Client: The target is an SgcJ/EcaC family oxidoreductase from an Acidobacteriota bacterium.

Target sequence: MKRHLMTMTVLFFLGCSVSYGQNNSAKTEDEKAIRANVEQMVKGWNAKSGAEFAQPFAEDSDYVVINGMYIKGRADIAKGHQQIFDTFYKGFDIAVTVEQIRFLRHDVAIVHGLGERFPKTDRNQPTKSRITLVMFKKNGKWKIAAFQNTEIQTPGGK

Starting minibinder: SLAARVRRRLAEASEGAETDVERAYIMWKVFEEALAEQGLDAASLVAARHNPRYRGLYEVFEDLREFAMNAFPGHPQEEGRRRQ

Consultant: Every structure and binding effect discussed here is predicted by computation, not measured.

Client: The first mutant is Y25D, in the binder's second helix, where Tyr25 rests against target Thr87. What happens?

Consultant: It is predicted to bind worse than the starting design, which remains the reference. Asp25 makes no lasting contact, probably because a short, charged side chain cannot cover Thr87 as the ring does.

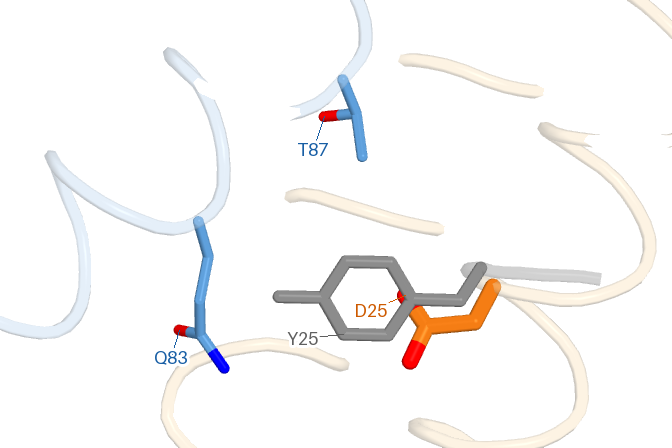
Y25D near target Gln83 and Thr87, with the old side chain gray, the new one orange and target residues blue. In every panel, a dashed line is a polar contact in that particular model; the description keeps to bonds found in a majority of the models.

Client: What about H75Q in helix 4? Binder His75 only grazes target Lys72 and Asp76.

Consultant: Predicted binding is about the same, so the edit is not kept. Gln75 lies against target Lys79 and hydrogen-bonds to Gln83, but such polar contacts may only replace interactions with water.

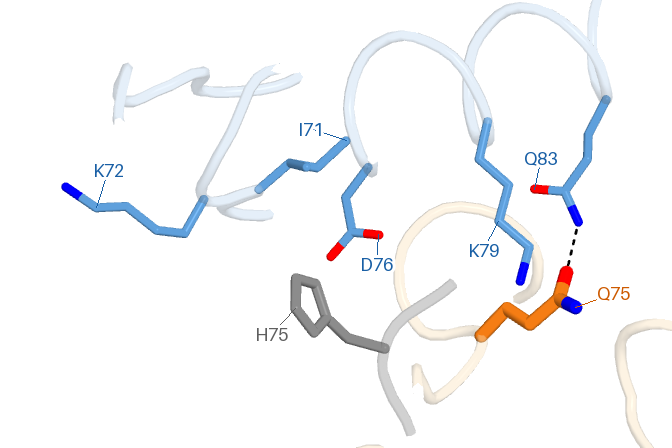
H75Q with target Lys72, Asp76, Lys79 and Gln83.

Client: F72Y adds a hydroxyl to a helix 4 ring that touches target Gln83, Ile84, Thr87 and Phe88.

Consultant: This mutant is expected to be a weaker binder, and Phe72 stays. Tyr72 loses target Phe88 while keeping the other contacts. The hydroxyl may suit this largely nonpolar spot poorly and shift the ring.

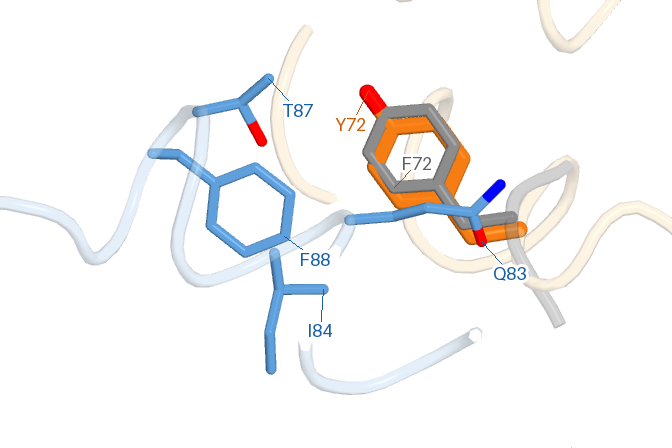
F72Y with target Gln83, Ile84, Thr87 and Phe88.

Client: And A68E? Binder Ala68, also in helix 4, sits against target Phe88.

Consultant: It is predicted to bind far more weakly, so the reference stands. Glu68 touches target Phe88 and hydrogen-bonds to Thr87, but other contacts shift. Binder Phe72 trades target Thr87 for Gly80, binder Ala43 loses target Pro119, and binder Pro73 loses target Met69. A large, charged group here probably pushes the binder out of place.

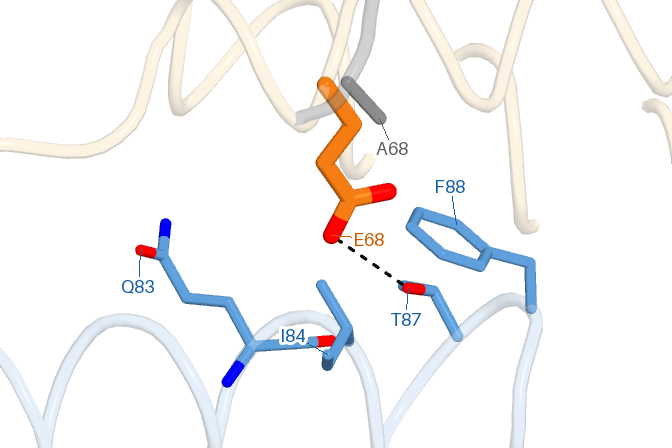
A68E beside target Thr87 and Phe88.

Client: E32D shortens a helix 2 side chain that forms a salt bridge with target Lys90. How does it fare?

Consultant: The mutant is predicted to bind about as well, and Glu32 is retained. Asp32 has no stable partner, while binder Trp28 gains a hydrogen bond to the backbone of target Thr87. Either the bridge contributes little or the new bond offsets its loss.

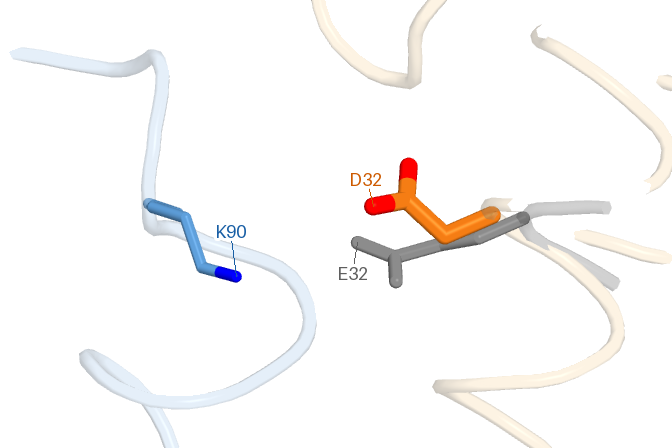
E32D and target Lys90.

Client: In helix 3, binder Ala42 lightly brushes target Phe88 and Phe92. What does A42Q do?

Consultant: A much weaker binder is expected, so Ala42 stays. Gln42 contacts target Phe88 and hydrogen-bonds to the target backbone at Thr87, Lys90 and Gly91. Binder Phe61 gains target Phe92, and binder Pro73 loses target Met69. The new bonds may not repay the cost of crowding a polar group into a tight space.

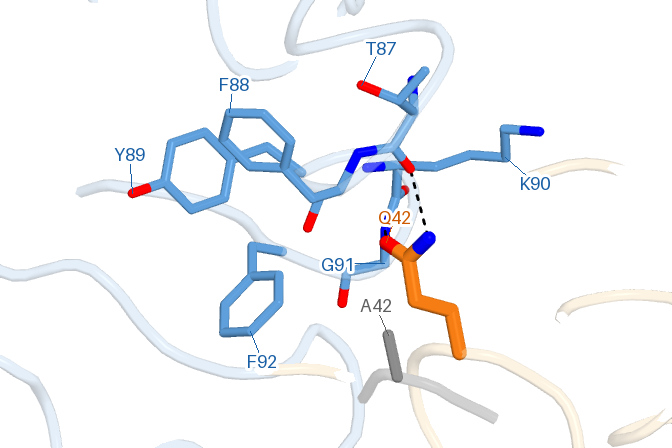
A42Q beside the target stretch from Thr87 to Phe92.

Client: P73W replaces a helix 4 proline that touches target Met69 and Ile71.

Consultant: This mutant is predicted to bind more tightly and becomes the reference. Trp73 keeps those contacts and reaches target Val65, Gly80, His81 and Ile84. The broad ring likely fills a mostly hydrophobic pocket between the target's strands and helix. Removing proline may also steady the binder's helix.

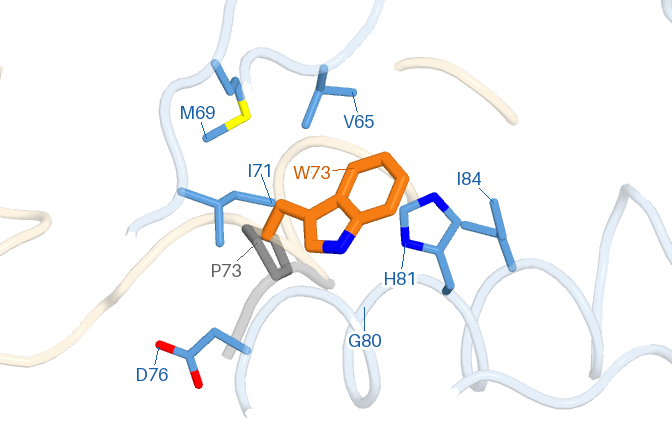
P73W among target Val65, Met69, Ile71, Gly80, His81 and Ile84.

Client: A68K puts a positive charge where binder Ala68 meets target Phe88. What follows?

Consultant: It is predicted to bind far worse and is dropped. No reliable bound arrangement emerges, so its contacts cannot be described. Since glutamate and lysine both fare badly, the likely problem is bulk or buried charge of either sign.

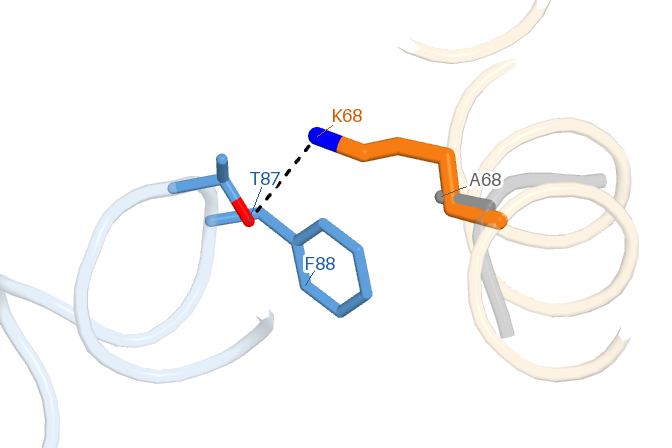
A68K with target Thr87 and Phe88.

Client: How about F61L in helix 4? In the reference, binder Phe61 makes only glancing contact with target Phe88.

Consultant: The mutant is predicted to bind more weakly, so Phe61 remains. Leu61 has no persistent target contact, and binder His50 loses its hydrogen bond to target Gln125. The ring may help position other parts of the binder, which its slight direct contact would not reveal.

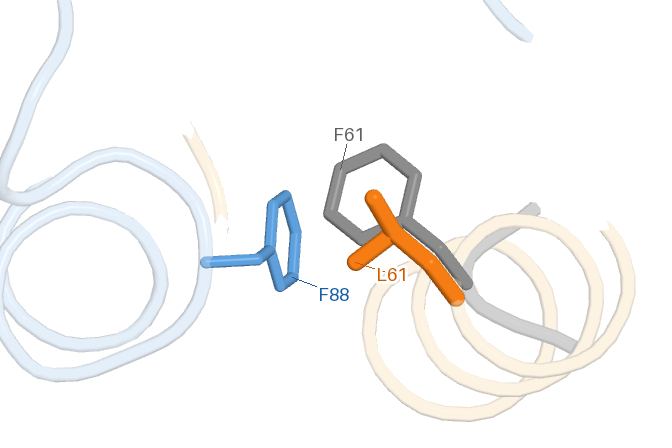
F61L near target Phe88.

Client: W28Y changes the helix 2 ring that leans on target Thr87 and Phe88.

Consultant: That is expected to be a weaker binder, and the reference keeps Trp28. Tyr28 touches the same residues and hydrogen-bonds to the backbone of target Thr87, so the contacts do not explain the drop. Perhaps the smaller ring buries less surface.

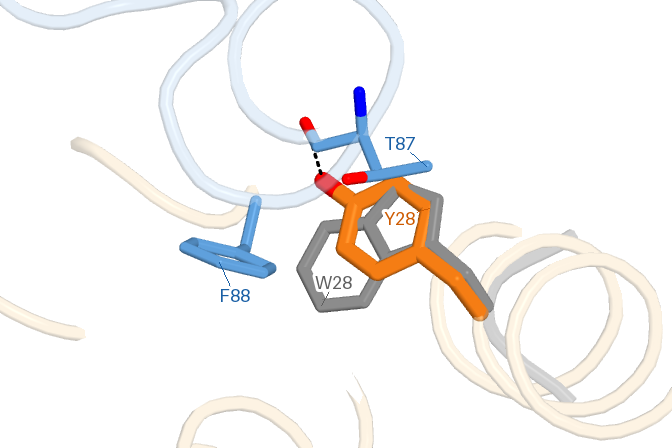
W28Y against target Thr87 and Phe88.

Client: And Y58F? Binder Tyr58, in helix 4, just skims target Lys158.

Consultant: Predicted binding is essentially unchanged, and the edit is left out. Phe58 holds no regular contact, although binder Tyr25 now touches target Gln83 and binder Arg49 gains a hydrogen bond to target Gln125. The hydroxyl seems dispensable at this edge.

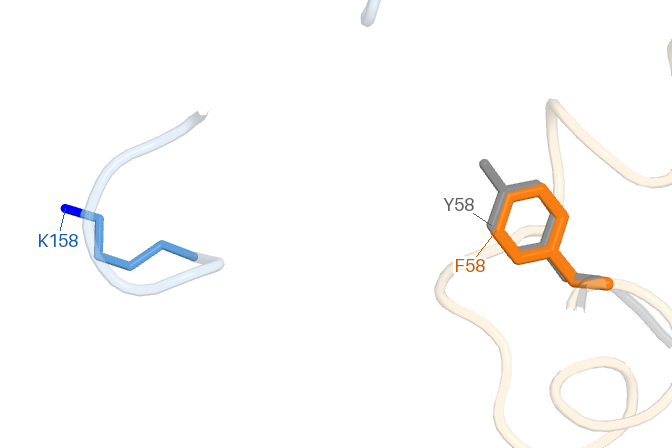
Y58F and target Lys158.

Client: P76L alters a helix 4 proline that has no consistent contact with the target. What is the result?

Consultant: It is predicted to bind better, making it the reference. Leu76 lies against target Asp76 and Lys79. Binder Tyr25 gains a hydrogen bond to target Gln83, and binder Gln77 touches target Met69 and hydrogen-bonds to the backbone of target Tyr70. Binder Ala43 loses target Phe92. The benefit could come from leucine covering the carbon portions of those charged side chains, from the helix settling without proline, or both.

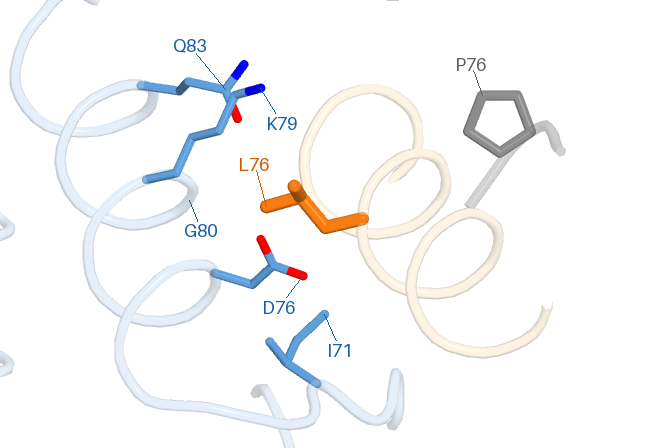
P76L, with the old binder laid onto the new pose, near target Asp76 and Lys79.

Client: A43V enlarges a helix 3 residue that rests on target Gly91 and Pro119.

Consultant: The mutant is expected to be neither a stronger nor a weaker binder, so Ala43 stays. Val43 keeps only target Gly91. Binder Ala47 loses target Asp122, and binder Arg49 loses its bond to the backbone of target Gln125. These loop contacts appear to tolerate some rearrangement.

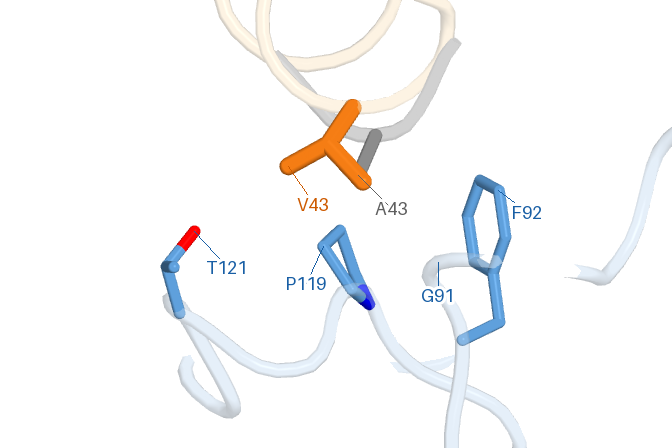
A43V with target Gly91, Phe92, Pro119 and Thr121.

Client: What about W73F? Binder Trp73 contacts target Val65, Met69, Ile71, Gly80, His81 and Ile84.

Consultant: It is predicted to bind about equally well, and Trp73 is kept. Phe73 holds all those contacts except target His81, suggesting that a smaller aromatic ring covers the part of the pocket that matters.

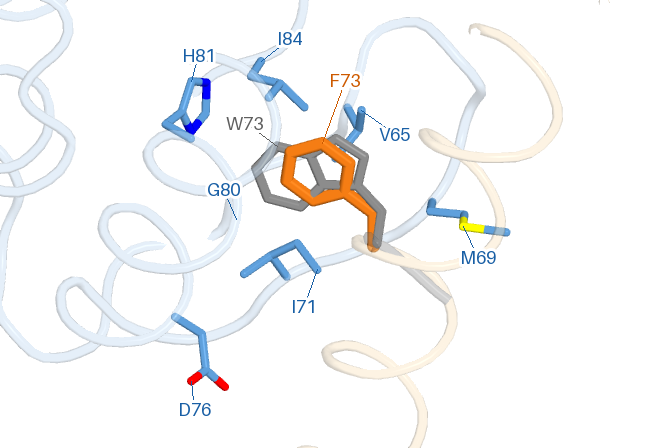
W73F among target Val65, Met69, Ile71, Gly80, His81 and Ile84.

Client: And W73R, replacing the tryptophan in that same pocket with arginine?

Consultant: This mutant is predicted to bind much more weakly and is not adopted. Arg73 keeps target Val65, Met69 and Ile71 but loses Gly80, His81 and Ile84. Binder Met69 picks up target Ile84, while binder Tyr25 loses its bond to target Gln83. Size alone seems insufficient: the pocket probably suits a nonpolar ring and penalizes a buried charge.

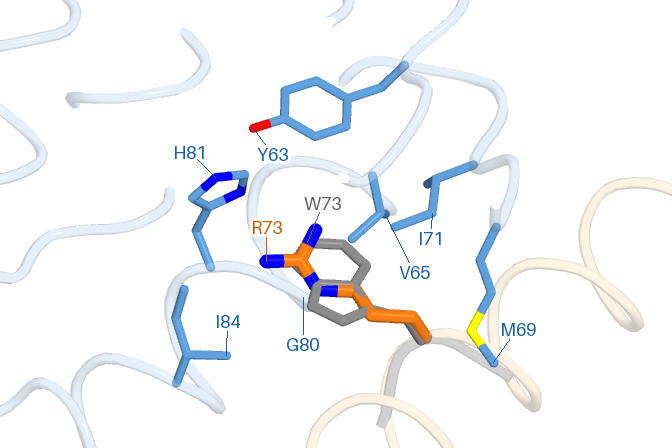
W73R among target Tyr63, Val65, Met69, Ile71, Gly80, His81 and Ile84.

Client: Which design comes out best overall?

Consultant: The one carrying P73W and P76L. It is predicted to bind far better than the start, and its interface is modelled with confidence.

Final sequence: SLAARVRRRLAEASEGAETDVERAYIMWKVFEEALAEQGLDAASLVAARHNPRYRGLYEVFEDLREFAMNAFWGHLQEEGRRRQ

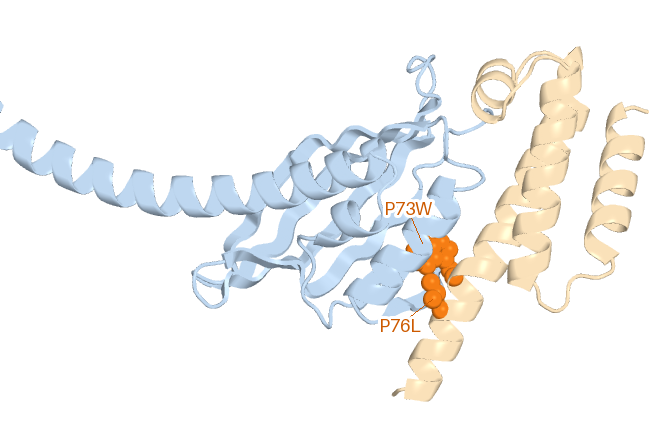
The final complex, with the target pale blue, the binder pale orange, and binder Trp73 and Leu76 as orange spheres.

Client: What does this target want from a binder?

Consultant: The predictions favor covering two largely nonpolar areas. The pocket lined by target Val65, Met69, Ile71 and Ile84 prefers tryptophan or phenylalanine at binder position 73, with leucine rather than proline nearby at 76. Around target Thr87 and Phe88, they favor the binder's aromatic Tyr25, Trp28, Phe61 and Phe72, with small alanines at 42 and 68.

They disfavor long polar or charged side chains in place of those alanines, even when hydrogen bonds form. Also to be avoided are arginine at 73, a hydroxyl on Phe72, and the smaller replacements tried at 25, 28 and 61. Binder positions 32, 43, 58 and 75 each accept a modest edit with little predicted effect.